Biochemist: Which sequences do we start from?

Structural biologist: The target is the FAD assembly factor SdhE from Alcanivoracaceae: MSLADLKRRYRWQCRRGASEVEVVLYGYLDHHFEQDSEANRALFPKLLECADVDMLEWFTARSEPQDLELRAYVRHILGLVSTPS

The binder is a nanobody, numbered sequentially along its chain: QVQLQESGGGLVQPGGSLRLSCAASGDFSSINLVGWYRQAPGHQRELVAVKLGKYITDYTESVKGRFTISRDNARKMVYLQMNSLKPEDTAVYYCNAKRYIITVERYGSDDYWGQGTQVTVSS

Biochemist: Where do they meet?

Structural biologist: The nanobody's CDR2 and nearby framework cover the target helix around S19 to H31. CDR3 reaches target W58 to E64, plus R75 and L78, while CDR1 meets target S82. All structures and binding changes here come from computer prediction, with no laboratory measurement.

Biochemist: What do the swaps N32G and I56L do in the first trial?

Structural biologist: Predicted binding is about the same. In CDR1, glycine gives up a hydrogen bond to the target's S82 backbone. In CDR2, leucine keeps target G27 but loses V23 and H31, so these contacts seem dispensable. The starting design remains the parent sequence, the best so far.

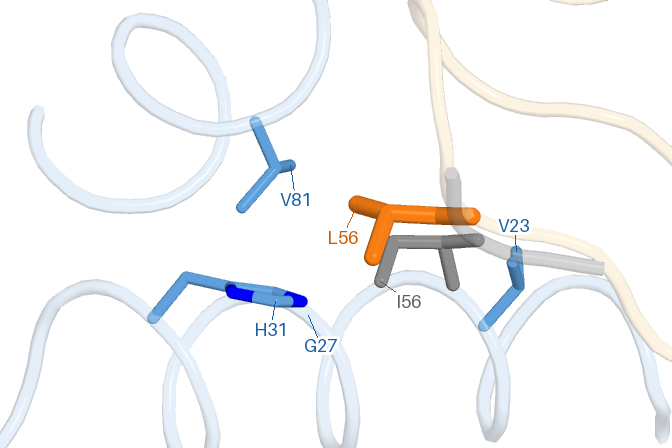
I56L near target V23, G27, H31 and V81, with the old side chain gray, the new one orange and target residues blue. The close-ups each come from a single predicted structure, whose polar contacts are dashed; some don't hold up in repeat predictions, and the text doesn't count them.

Biochemist: And K98G with Y107R, in CDR3?

Structural biologist: That variant is expected to be a much weaker binder. K98 hydrogen-bonds to the target's T60 backbone, and Y107 to its W58 backbone while lying against A61, S63, E64, R75 and L78. With both replaced, no reliable pose emerges, and either swap could be responsible.

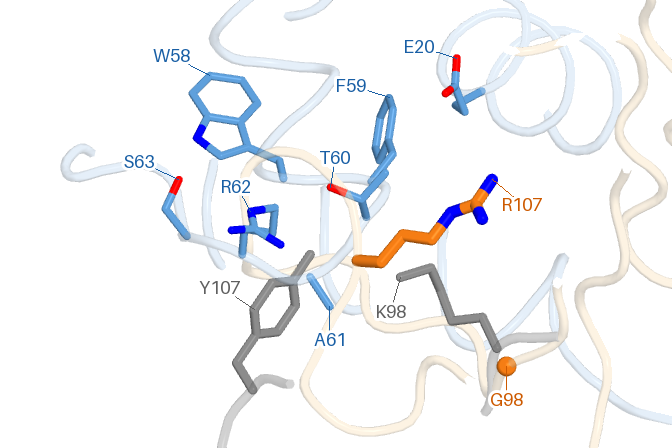
K98G and Y107R laid onto the earlier pose, near target E20 and W58 to S63.

Biochemist: What about G108L?

Structural biologist: Again we expect a much weaker binder. G108 only grazes target A61, yet leucine leaves the complex without a dependable model. Perhaps CDR3 needs glycine's flexibility or small size here.

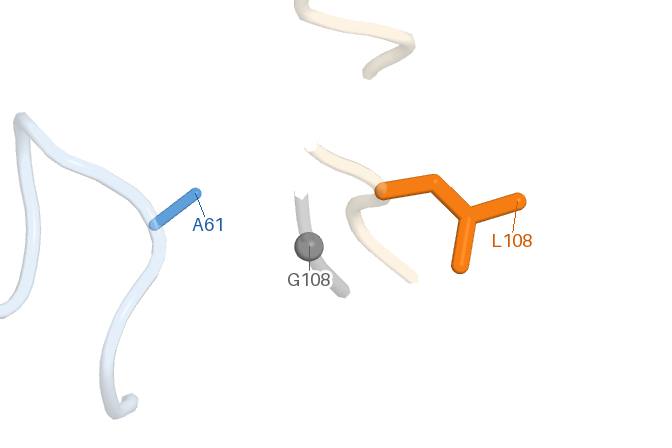
G108L laid onto the earlier pose, beside target A61.

Biochemist: How do D58R, T103E and D111N fare?

Structural biologist: Together they are expected to give a stronger binder, which becomes the parent sequence. In CDR2, D58 sits near target E22, a like charge. Arginine forms a salt bridge there and rests against target V23 and Y26. Position 103 keeps its backbone hydrogen bond to target R75, and 111 has no lasting contact. The charge reversal is the likeliest cause, though it isn't isolated.

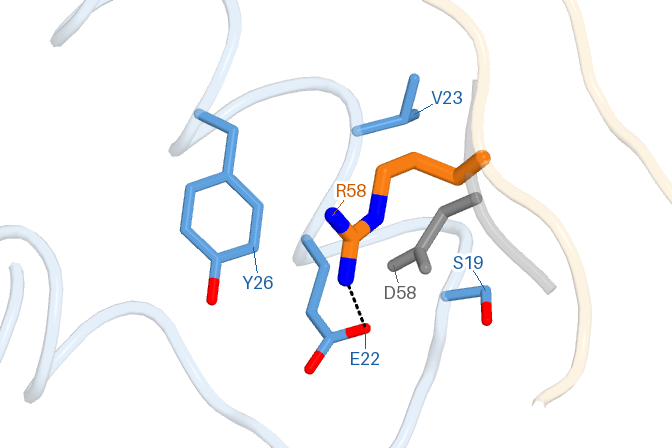
D58R with target S19, E22, V23 and Y26.

Biochemist: Next, S109A?

Structural biologist: This is expected to be a stronger binder and is carried forward. Both residues merely brush target T60 and A61. Elsewhere, binder R58 comes near the like-charged target R11, and binder L52 loses target V24, so the contacts don't explain the gain.

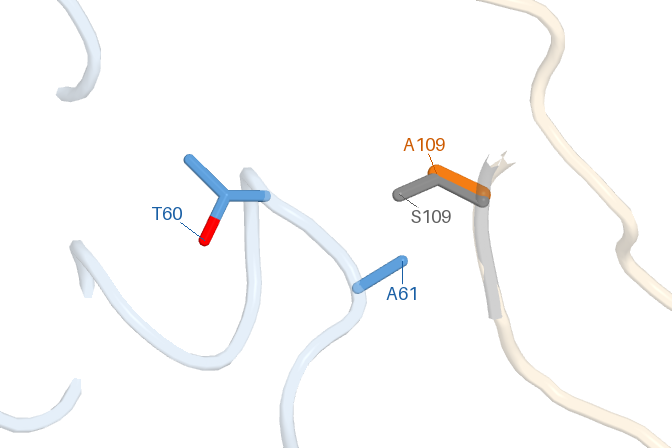
S109A beside target T60 and A61.

Biochemist: Suppose Y100L comes with A109S?

Structural biologist: Expect a much weaker binder. CDR3's Y100 hydrogen-bonds to the target's F59 backbone and touches T60, A61, L78 and S82, whereas leucine keeps only T60. The restored serine bonds to the target's T60 backbone, but it undoes a favorable swap, so both changes may contribute.

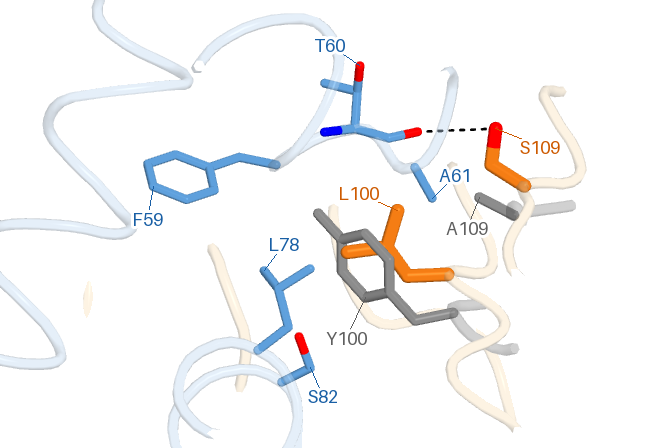
Y100L and A109S near target F59, T60, A61, L78 and S82.

Biochemist: And G53H, Y55T and A109K?

Structural biologist: The prediction is a far weaker binder, with no trustworthy pose. In the parent sequence, G53 skims the target's tail around S82, Y55 leans on target H31, and A109 lies by target T60. Crowding at the small residues or loss of the ring could each matter.

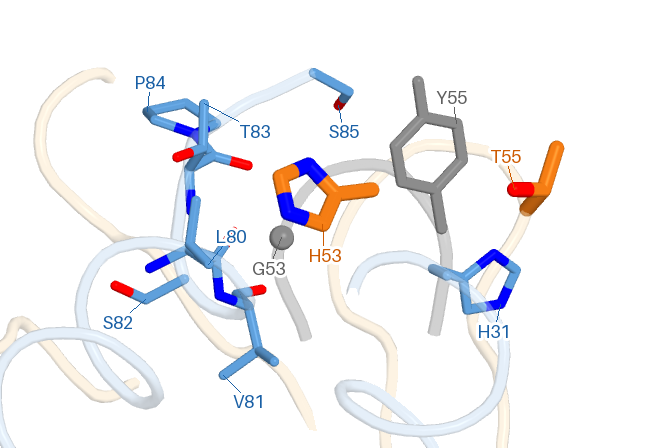
G53H and Y55T laid onto the earlier pose, near target H31 and L80 to S85.

Biochemist: What does I102L do?

Structural biologist: It is expected to be a weaker binder. At the CDR3 tip, isoleucine rests on target R75 and L78, while leucine keeps only L78. Both are equally large and nonpolar, so the position of the branch probably matters.

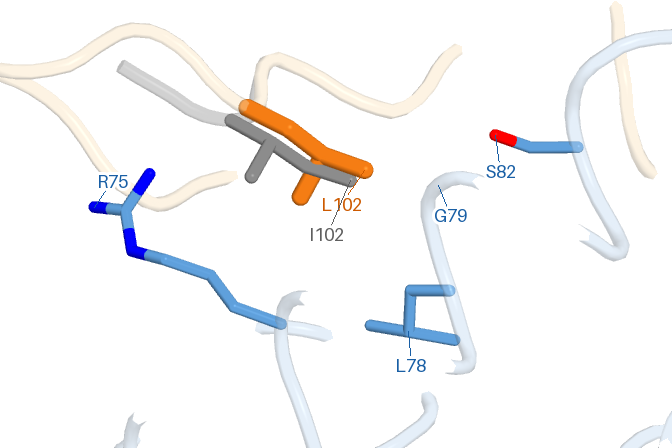
I102L with target R75, L78, G79 and S82.

Biochemist: And Y100S alone?

Structural biologist: A weaker binder is expected. The nanobody adopts a different pose, with serine touching target A18 and hydrogen-bonding to E20, instead of tyrosine spanning target F59 to S82. This suggests the ring helps fix the orientation.

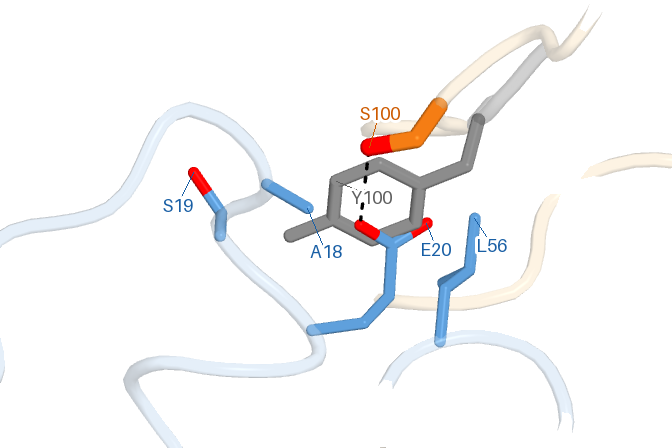
Y100S with the old binder laid onto the new pose, near target A18, S19, E20 and L56.

Biochemist: What about V34I, Y100L and Y107L?

Structural biologist: That combination is expected to be a much weaker binder. Position 34 makes no stable contact either way. L100 hardly reaches the target, and L107 loses target W58, S63 and R75. Binder I102 and E103 also let go of target R75. Leucine plausibly lacks both tyrosine's reach and its hydroxyl.

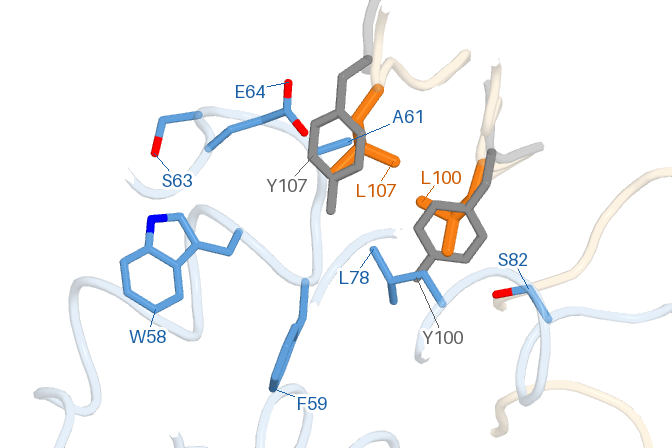
Y100L and Y107L among target W58, F59, A61, S63, E64, L78 and S82.

Biochemist: How does I56S turn out?

Structural biologist: It is expected to be a stronger binder, our new parent sequence. Isoleucine lies against target G27 and V81, while serine touches target V23 and hydrogen-bonds to its backbone. A small hydroxyl-bearing residue seems to suit this helix face, even though binder Y37 loses its bond to target E20.

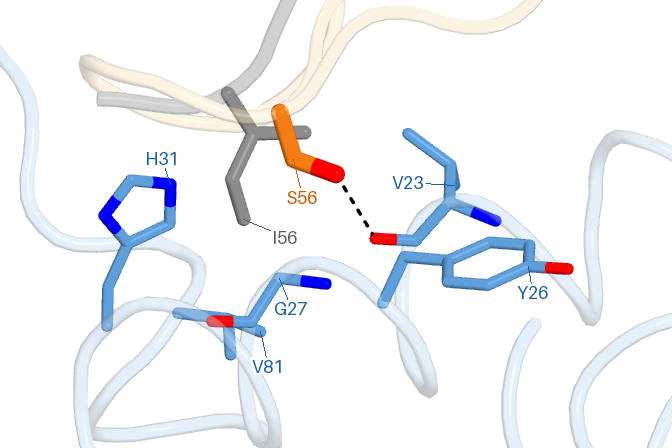
I56S with target V23, Y26, G27, H31 and V81.

Biochemist: Then S29D, K54G and E103D?

Structural biologist: Expected binding is essentially unchanged, so the parent sequence stays. Positions 29 and 54 only skirt the target's tail, before and after. Position 103 still bonds to target R75 through its own backbone, which needs no particular side chain.

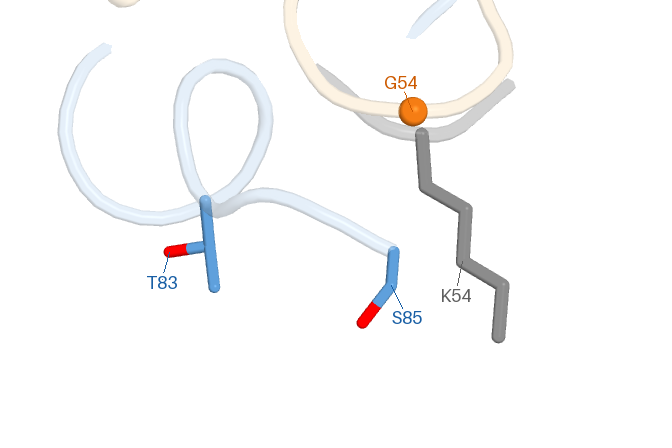
K54G beside target T83 and S85.

Biochemist: And K98L with V104A?

Structural biologist: The pair is expected to make a stronger binder, and both swaps are kept. K98 by now scarcely meets target T60, whereas leucine settles against it, and binder Y37 regains its bond to target E20. Position 104 stays marginal to target R75. Nonpolar packing at 98 may help, but the swaps aren't separated.

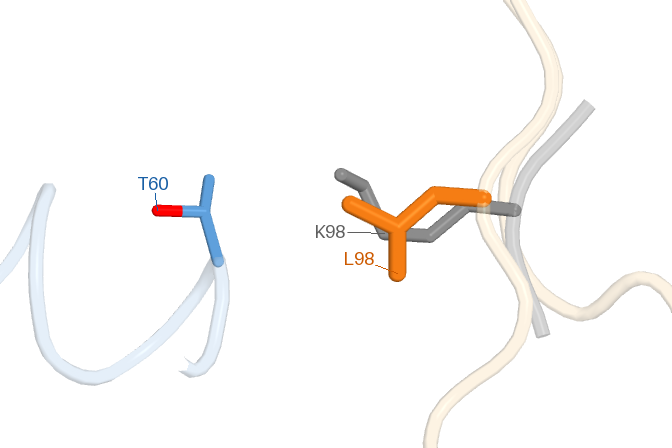
K98L beside target T60.

Biochemist: What happens with Y107L and A109V?

Structural biologist: We expect a weaker binder. Valine gains contact with target A61, but leucine drops the bond to target W58 and contact with S63 and R75. Binder I102 and E103 again lose target R75, hinting that Y107 supports the loop tip.

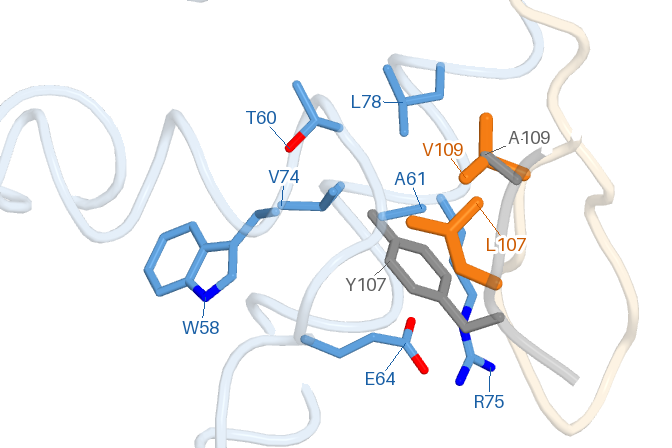
Y107L and A109V near target W58, T60, A61, E64, R75 and L78.

Biochemist: And R58Y, E103S and Y107L?

Structural biologist: A much weaker binder is predicted. Y58 touches target S19 and V23 but cannot form the E22 salt bridge, and binder Y59 loses its backbone bond to target S19. S103 still holds target R75. L107 trades the bond to target W58 for a backbone bond to E64. Both CDR2 and CDR3 lose contacts, so the cost may be shared.

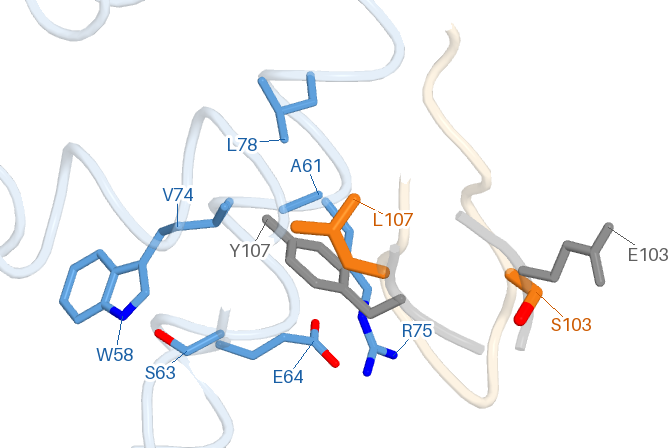
Y107L and E103S near target W58, A61, S63, E64, R75 and L78.

Biochemist: What about Y55N with S56V?

Structural biologist: This is expected to be a weaker binder. Asparagine barely reaches target H31, where tyrosine rests. Valine touches target V23 and G27 but lacks the hydroxyl with which S56 now bonds to both backbones. Either loss could matter.

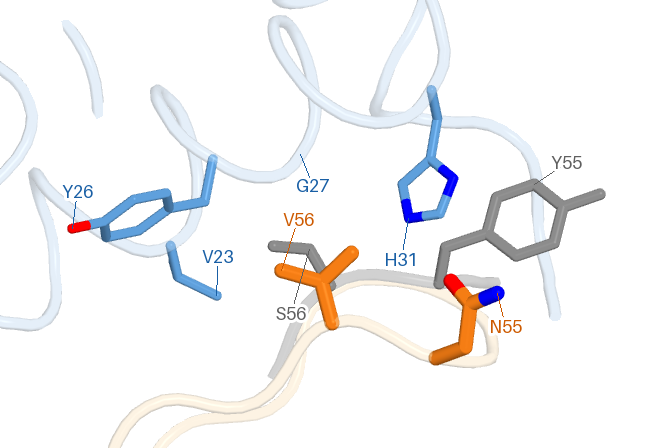
Y55N and S56V with target V23, Y26, G27 and H31.

Biochemist: Which design is best overall?

Structural biologist: The one carrying I56S, D58R, K98L, T103E, V104A, S109A and D111N. It is expected to be a much stronger binder than the start, with a confidently modelled interface: QVQLQESGGGLVQPGGSLRLSCAASGDFSSINLVGWYRQAPGHQRELVAVKLGKYSTRYTESVKGRFTISRDNARKMVYLQMNSLKPEDTAVYYCNALRYIIEAERYGADNYWGQGTQVTVSS

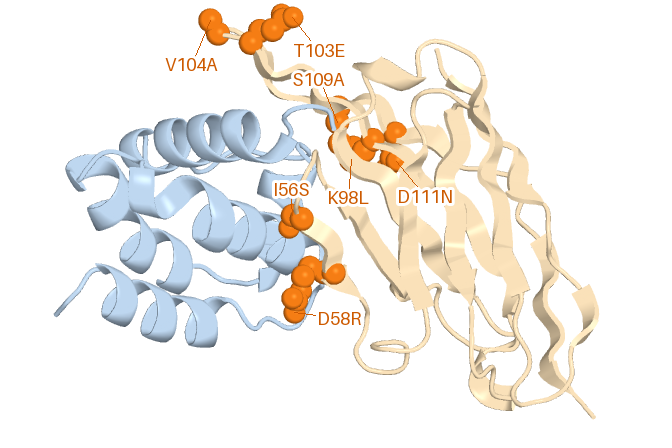
The final complex, target pale blue and binder pale orange, with side chains that differ from the start as orange spheres.

Biochemist: So what does this target want?

Structural biologist: The predictions favor tyrosines at binder positions 100 and 107, bonding to the target's F59 and W58 backbones and packing around A61 and L78, with isoleucine at 102 against target R75. In CDR2 they favor serine at 56 for the target helix backbone and probably arginine at 58 opposite target E22. They also favor glycine at 108, alanine at 109 and, less certainly, leucine at 98 and tyrosine at 55. Position 103 works through its backbone and seems tolerant. They argue against shrinking the tyrosines at 100 and 107, putting bulk at 108, or facing target E22 with a negative charge.